An exposed β-sheet is an awkward surface to bind: it offers little depth, and its greasy and charged side chains lie side by side. At this site on the ribosomal processing cysteine protease Prp, from an Oscillospiraceae bacterium, an antibody Fv had to cover aromatic rings while compensating nearby arginines and glutamates for the water they lost.

Target sequence: MIRVYAWRQADRCRLFVLGHANSGAERDIVCAGVSALTGALVFQAVQSEYCRHTRYRMAPGEIFLSCRGLGDGFETVISGLTAIARQYPAHLQIENAS

Starting Fv: VH: QVQLQQSGAELVKPGASVKLSCKASGYTFTKFNIYWVKQRPGQGLEWIGEINAYSGITNFNEKFKSKATLTVDKSSSTAYMQLSSLTSEDSAVYYCTRGFFRNYWGQGTLVTVSA VL: DIQMTQSPASLSVSVGETVTITCRASENIYSYLAWYQQKQGKSPQLLVYAADDLADGVPSRFSGSGSGTQYSLKINSLQSEDFGSYYCQHYYSLPLTFGGGTKLEIK

Predicted structure:
Amino acid sequence: MIRVYAWRQADRCRLFVLGHANSGAERDIVCAGVSALTGALVFQAVQSEYCRHTRYRMAPGEIFLSCRGLGDGFETVISGLTAIARQYPAHLQIENAS
Amino acid sequence: QVQLQQSGAELVKPGASVKLSCKASGYTFTKFNIYWVKQRPGQGLEWIGEINAYSGITNFNEKFKSKATLTVDKSSSTAYMQLSSLTSEDSAVYYCTRGFFRNYWGQGTLVTVSA
Amino acid sequence: DIQMTQSPASLSVSVGETVTITCRASENIYSYLAWYQQKQGKSPQLLVYAADDLADGVPSRFSGSGSGTQYSLKINSLQSEDFGSYYCQHYYSLPLTFGGGTKLEIK
């Protein structure tokens, strides 16, 4: 199971992604969706001129991101992860503390 | 403000069951998991398990898998833990806590198992 | 299961001293570690998450550090309200496990 924690206050945001999707027919779809959404967010945080104080970590079974200035892109990614979690609750759980 | 209000102290006999409640307020109940933690007198903290308040999916510490049953009632924003086949080993304070980091805690419910 | 070994089990210190509490994980937890404070008769309270990030409202005299399997909580200039028990917890994988705790007492 993949576990996600999202937090936002003003222009600051944090994302924690841990674990792996459970075995089963939907595993590859969930993994691909999570990887695409979180990868896009990390890439934007690293490349954008408007992002400041970017810290991130990527390792097997984990992604961490902390950033200022990501804007509505953060909310879009969290909405996508929430939609996946609602459709595939055995593979993905999300907490949004925003 | 976020609050978790737990049910009152329980004095129960060995072999009985007890159902503890944790009423949440000040936030959208379905957005966060509820975690349950055991603390025996003079001892540390043990994670019992968790429940997703949206889906009802549970995960347990294997040690407690046959001891505890976790449920939620979305309409009342209340989480429940039932403890079965009580023994003296189950005498403890039981906490509910919310969120990925357990950053909000209930006040605890004391369960005393006495013959 | 990942086991958390916390030391010392108890510590007797005076106000104004600096203390360090350590926590070792049985395997890499990638800084997914939290610290909690529990005062006598009260619920635990979150101090630190992600090994080194202070929770809201926590005084700056608290700091967390570490990586891999080795983590520490440091309290600079100990205050009278800091006495109580301290617990580390990993949240890298299930089951979630706590350290055995450190009781911080007035010397």
């Amino acid at each position: 199971m993949i576990r996600v924690y999202a937090w936002r206050q003003a222009d600051r945001c944090r994302l924690f992604v841990l674990g792996h999707a459970n075995s089963g027919a939907e595993r590859d779809i969930v993994c691909a969706g999570v990887s695409a959404l979180t990868g896009a967010l990390v890439f934007q945080a690293v490349q954008s001129e408007y992002c400041r104080h970017t810290r991130y970590r990527m390792a097997p079974g984990e992604i961490f991101l902390s950033c200022r200035g990501l804007g509505d892109g953060f909310e879009t990614v969290i909405s996508g992860l929430t939609a996946i979690a609602r459709q595939y609750p055995a593979h993905l759980q999300i907490e949004n503390a925003s | 403000q976020v609050q978790l209000q737990q049910s009152g102290a329980e004095l129960v006999k060995p072999g009985a069951s007890v159902k503890l409640s944790c009423k949440a307020s000040g936030y959208t109940f379905t957005k966060f998991n509820i975690y349950w933690v055991k603390q025996r007198p003079g001892q540390g903290l043990e994670w019992i398990g968790e429940i997703n308040a949206y889906s009802g999916i549970t995960n347990f510490n294997e040690k407690f898998k046959s001891k505890a049953t976790l449920t939620v009632d979305k309409s009342s924003s209340t989480a429940y833990m039932q403890l079965s086949s009580l023994t003296s080993e189950d005498s403890a304070v039981y906490y509910c806590t919310r969120g990925f980091f357990r950053n909000y805690w209930g006040q605890g419910t004391l369960v005393t198992v006495s013959a | 299961d990942i086991q958390m070994t916390q030391s010392p089990a108890s510590l007797s210190v005076s106000v104004g001293e600096t203390v360090t509490i350590t926590c070792r994980a049985s395997e890499n937890i990638y800084s997914y570690l939290a610290w909690y404070q529990q005062k006598q008769g009260k619920s635990p309270q979150l101090l630190v998450y992600a090994a080194d990030d202070l929770a809201d409202g926590v005084p700056s005299r608290f700091s967390g550090s570490g990586s891999g399997t080795q983590y520490s909580l440091k309290i600079n200039s100990l205050q009278s309200e800091d006495f109580g028990s301290y617990y580390c917890q990993h949240y890298y994988s299930l089951p979630l496990t706590f350290g055995g705790g450190t009781k911080l007492e007035i010397k």

The structures and binding effects described here were predicted by a model and never measured, so they are at best plausible estimates. H: and L: mark the binder's heavy and light chains, and residues without a prefix belong to the target. Numbering runs sequentially along each chain.

In the starting model, CDR-H1 lay along E95, N96 and A97, CDR-H2 reached R86 and P89, and CDR-H3 covered Y5 and F16. The light chain met F16, L18 and the charged residues around them.

The first candidate, H:F32L, came out ahead of the starting design in the prediction. Leucine rested against E95, N96 and A97, as phenylalanine had. Hydrogen bonds shifted elsewhere: H:K31 gained one to the N96 backbone, H:Y35 to E95 and L:Y32 to E62, while those to Q93 and R57 were lost. The smaller side chain may have let CDR-H1 settle against the target strand. This became the current lead.

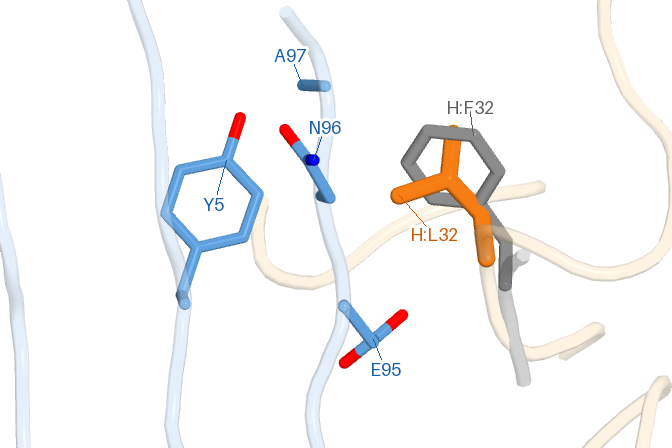
H:F32L is shown with the old side chain in gray, the new one in orange, and target residues Y5, E95, N96 and A97 in blue. The close-ups each come from a single predicted structure, whose polar contacts are dashed; the discussion ignores those that don't recur across predictions.

Predicted affinity was much lower for H:S55R/H:F101L. The arginine in CDR-H2 only grazed R86, and the leucine in CDR-H3 still met Y5 and F16, but neighboring CDR-H2 residues lost their hold on R86 and P89. A positive charge beside R86 may have unsettled that loop, although neither mutation was tested alone.

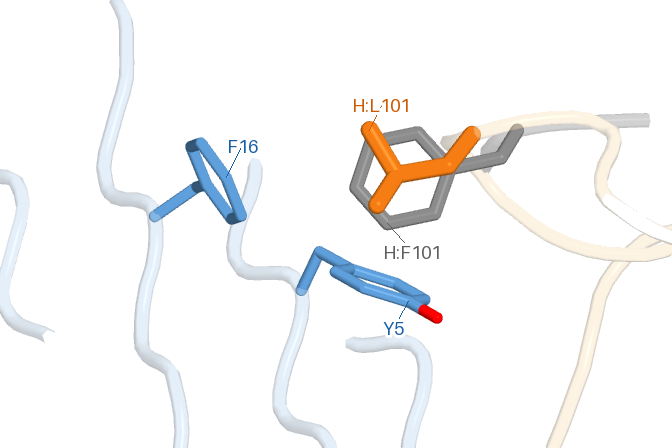
H:F101L is shown beside target Y5 and F16.

H:L32H/H:F101I fell far behind in the prediction. It put a polar ring where leucine had met E95 through A97, and a branched aliphatic group where phenylalanine had covered Y5 and F16. The model could not place this binder reliably, so no contacts were available to explain the loss.

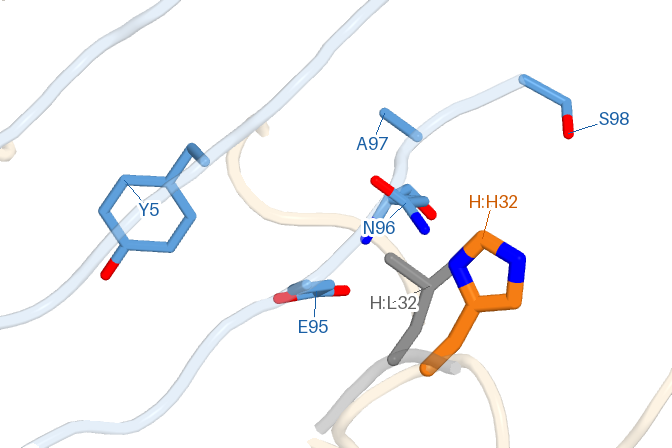
H:L32H appears with target Y5 and E95 through S98.

H:K31N left predicted binding essentially unchanged and was not kept. This CDR-H1 position bonded to N96 backbone to backbone, an interaction either residue could supply, which probably explained the tolerance.

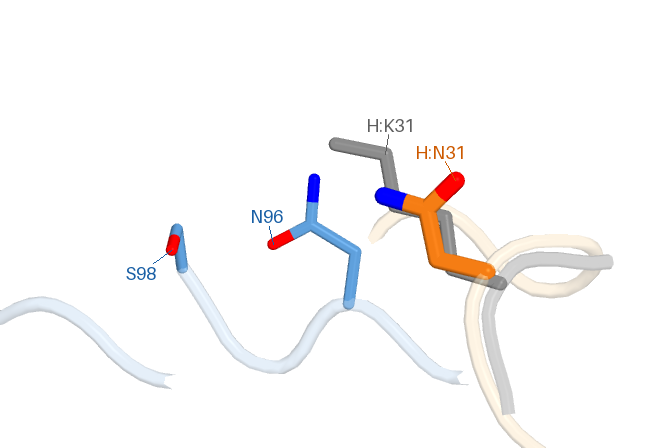
H:K31N is drawn next to target N96 and S98.

L:D53G/L:L96K came out level with the current lead in the prediction. Glycine removed the CDR-L2 salt bridges to R14 and R55. The lysine in CDR-L3 hydrogen-bonded to Y5 but sat near the like-charged R3, which lost its bridge to H:E50. New packing of H:F101 against W7 and R14 may have offset these costs. Neither mutation was retained.

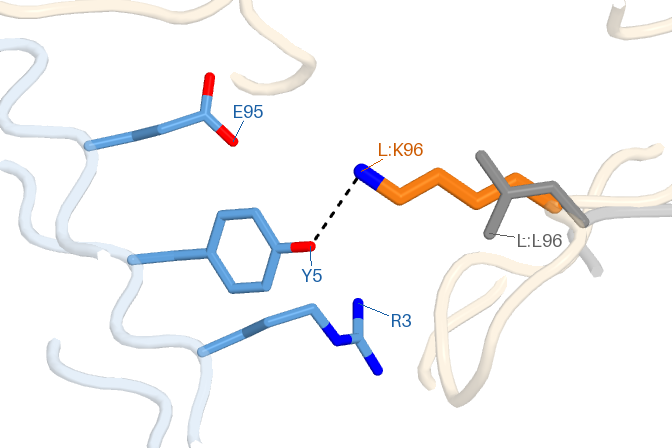
L:L96K is shown among target R3, Y5 and E95.

H:Y54W/L:Y30R was predicted to boost binding. Tryptophan in CDR-H2 leaned on R86 as tyrosine had. In CDR-L1, where tyrosine had simply rested against E62, arginine added a salt bridge to it and a backbone hydrogen bond to R57. Pairing with E62 plausibly outweighed the repulsion from R57, though the two mutations were not separated. Both were carried forward.

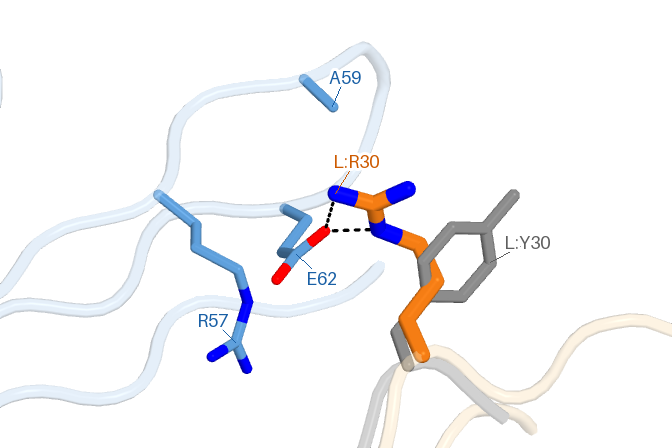
L:Y30R appears with target R57, A59 and E62.

With H:N52Y/L:Y32F, predicted affinity was lower. The new CDR-H2 tyrosine touched Q93, as asparagine had. In CDR-L1, phenylalanine preserved the packing against F16, L18 and E62 but could not hydrogen-bond to R57 and E62. The missing hydroxyl was a likely cause, since covering charged groups is costly without a polar partner.

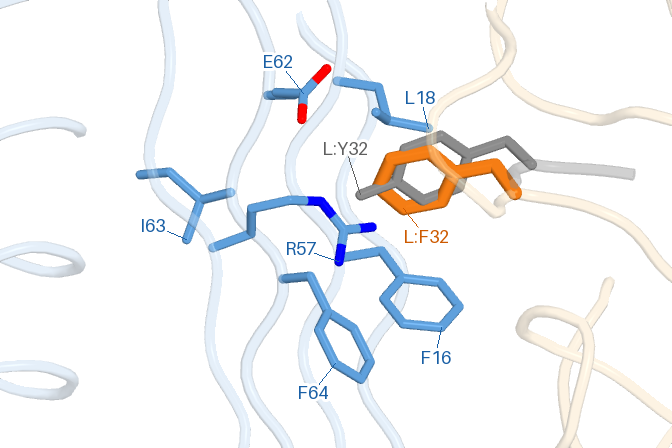
L:Y32F is drawn with target F16, L18, R57 and E62.

H:F100I made little difference to predicted binding. Isoleucine in CDR-H3 kept the contact with Y5 but gave up R3, F16 and a backbone hydrogen bond to E95, while H:N33 gained a bond to Q93. The contacts did not readily explain so mild a result, and the current lead stood.

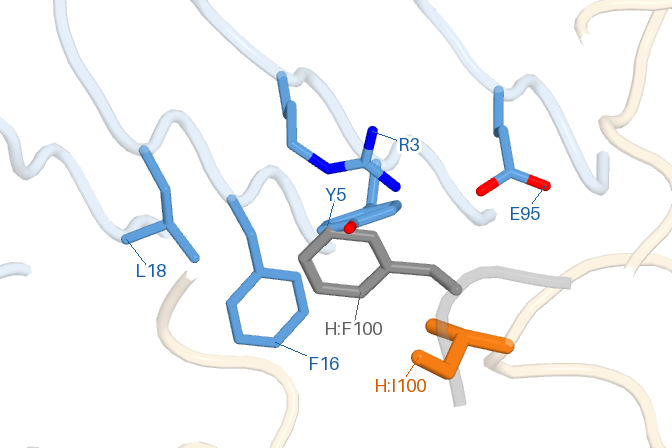
H:F100I is shown with target R3, Y5, F16 and E95.

The prediction for H:F101L/L:Y92F roughly matched the current lead, which was retained. Leucine lost steady contact with Y5 and F16, but neighboring H:F100 spread onto A6, W7 and E95. In CDR-L3, previously loose contacts became packing against L18 and a backbone hydrogen bond to R3. The ring at H:101 thus seemed dispensable when other contacts compensated.

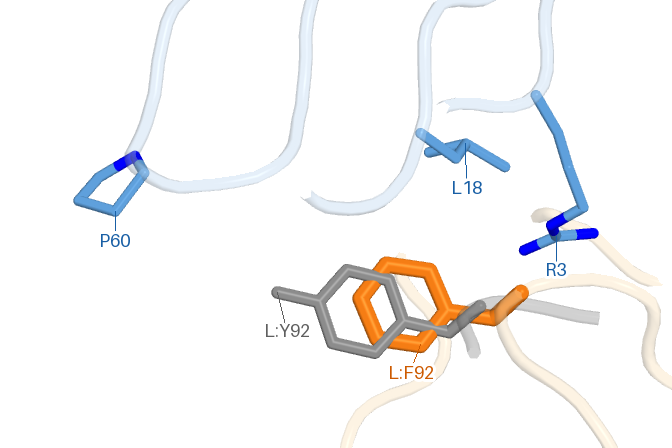
L:Y92F appears beside target R3, L18 and P60.

L:S93D was predicted neither to boost nor to diminish binding, and was set aside. Aspartate can pair with arginine, but from this CDR-L3 position it only brushed R3, like the serine before it.

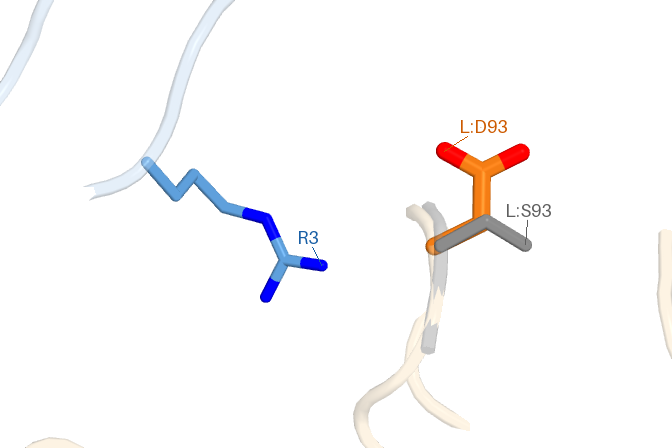
L:S93D is drawn with target R3.

H:W54Y/L:Y32F came out behind in the prediction. The restored tyrosine still lay against R86, whereas phenylalanine again forfeited the hydrogen bonds to R57 and E62. Two setbacks sharing L:Y32F strengthened the case for the hydroxyl without isolating it.

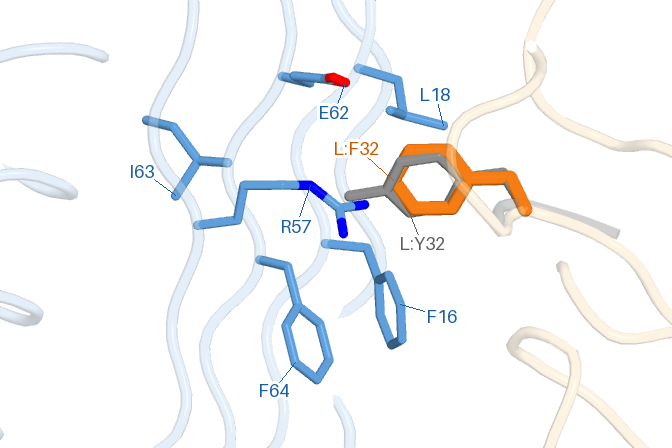
L:Y32F is shown against target F16, L18, R57 and E62.

H:N59W/L:R30W was predicted to diminish binding. The CDR-H2 tryptophan gained packing against M1 and Q93, where asparagine had scarcely reached M1. The CDR-L1 tryptophan stayed on E62 but lost the salt bridge and the backbone bond to R57. Extra nonpolar surface apparently did not replace the charge pair.

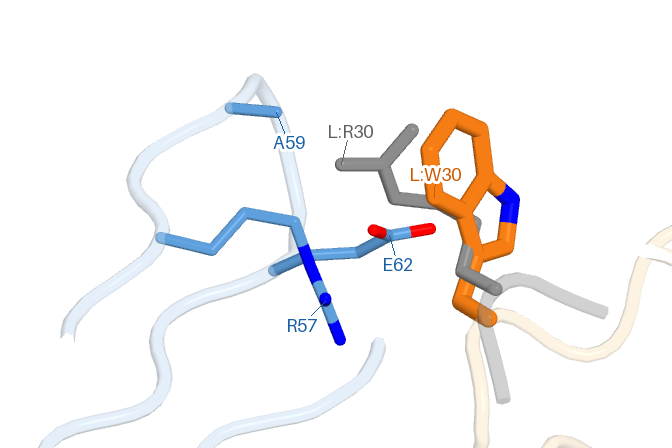
L:R30W appears near target R57, A59 and E62.

Predicted affinity dropped sharply with H:S55G/L:Y32R. Arginine formed a salt bridge with E62 and bonded to the G61 backbone, but abandoned tyrosine's contacts with F16 and R57. This suggested that charge could not substitute for a ring on the hydrophobic patch. Glycine lost only a faint contact with P89, though it might also have loosened CDR-H2.

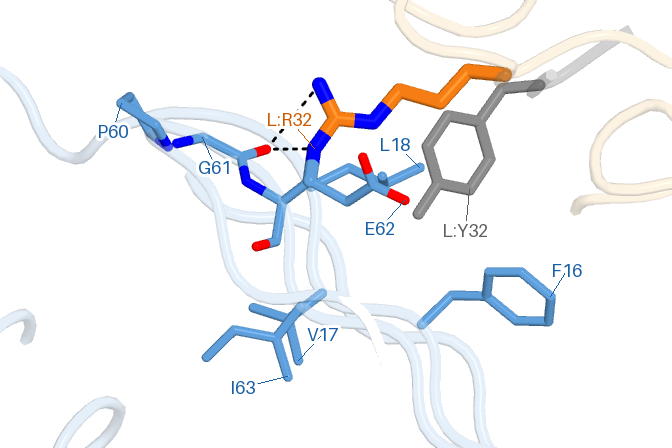
L:Y32R is drawn with target F16, L18, G61 and E62.

H:Y35K/H:F100Y came out ahead in the prediction. Lysine in CDR-H1 turned a hydrogen bond with E95 into a salt bridge. Tyrosine in CDR-H3 kept a ring on Y5 and F16 and, while losing the backbone bond to E95, gained a hydrogen bond to R3 and a backbone hydrogen bond with Y5. H:N59 also bonded to Q93, and H:F101 reached W7 and R14. Better polar matching at either position could have contributed, and the pair entered the current lead.

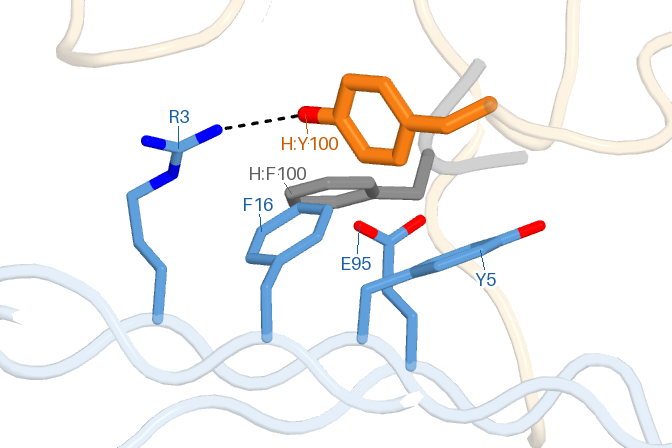
H:F100Y is shown with target R3, Y5, F16 and E95, with the old binder laid onto the new pose.

For H:K35Y/H:S55N, predicted affinity was lower. Tyrosine hydrogen-bonded to R3 and E95 in place of lysine's salt bridge, and H:Y100 lost its bonds to R3 and Y5. Since the asparagine merely skimmed P89, losing lysine seemed the likelier cause.

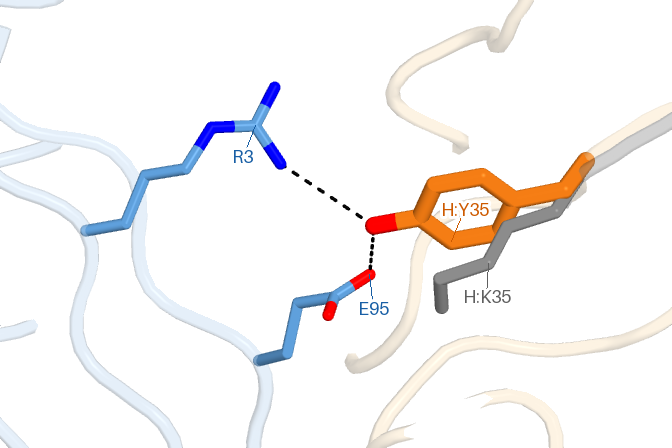
H:K35Y appears with target R3 and E95.

On the current lead, H:K31N again left predicted affinity about where it was and was not adopted. Both residues touched N96 and made the same backbone bond to it.

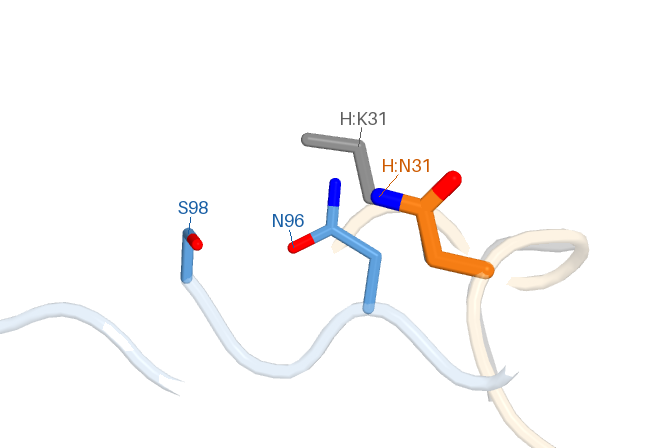
H:K31N is shown beside target N96 and S98.

H:W54Y/L:D53E roughly tied in the prediction, leaving the current lead in place. Either ring lay against R86, and either acid bridged R14 and R55. This hinted that the earlier gain from H:Y54W/L:Y30R had owed more to the arginine.

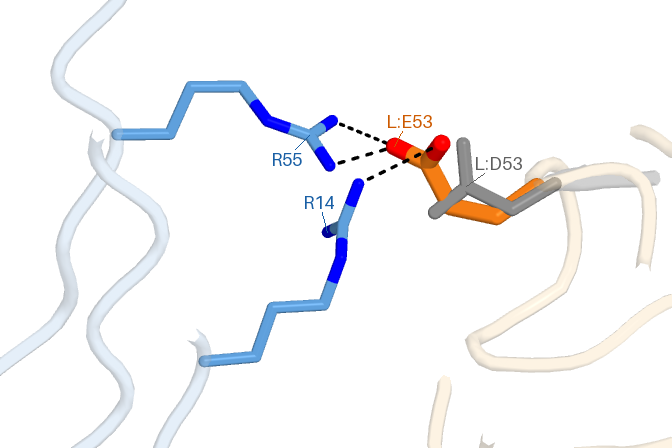
L:D53E is drawn with target R14 and R55.

The best design overall was H:F32L/H:Y35K/H:Y54W/H:F100Y/L:Y30R. It came out far ahead of the starting Fv in the prediction, with a confidently modelled interface.

Final Fv: VH: QVQLQQSGAELVKPGASVKLSCKASGYTFTKLNIKWVKQRPGQGLEWIGEINAWSGITNFNEKFKSKATLTVDKSSSTAYMQLSSLTSEDSAVYYCTRGYFRNYWGQGTLVTVSA VL: DIQMTQSPASLSVSVGETVTITCRASENIRSYLAWYQQKQGKSPQLLVYAADDLADGVPSRFSGSGSGTQYSLKINSLQSEDFGSYYCQHYYSLPLTFGGGTKLEIK

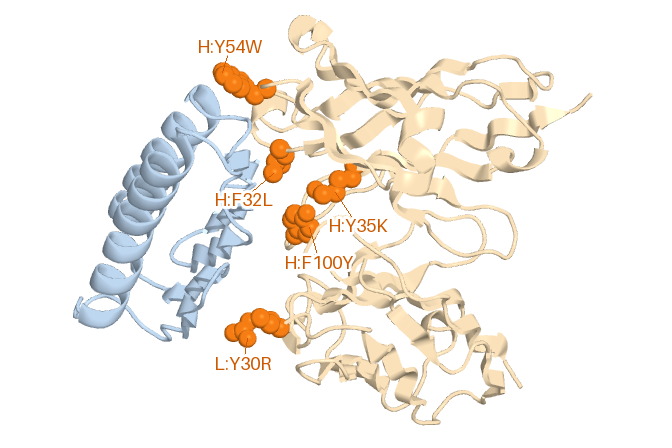
The whole final complex is shown with the target in pale blue, the binder in pale orange and the side chains that differ from the start as orange spheres.

Taken together, the predictions favored aromatic cover over Y5, F16 and L18, with polar partners for the surrounding charges. Tyrosine served both purposes at L:32, beside E62, and at H:100, beside R3. Positive side chains were favored opposite the glutamates, with lysine at H:35 for E95 and arginine at L:30 for E62, although all these assignments rested on paired mutations. Leucine at H:32, along E95 through A97, gave the only gain traced to a single change. Either tyrosine or tryptophan suited H:54 against R86, and H:31, L:53 and L:93 tolerated the substitutions tried.

The predictions disfavored candidates that removed the hydroxyl or ring from L:32, took the charge from L:30 or H:35, or combined histidine at H:32 with isoleucine at H:101. Every candidate that replaced H:S55 also fell behind, always alongside another mutation, so serine remained the cautious choice there.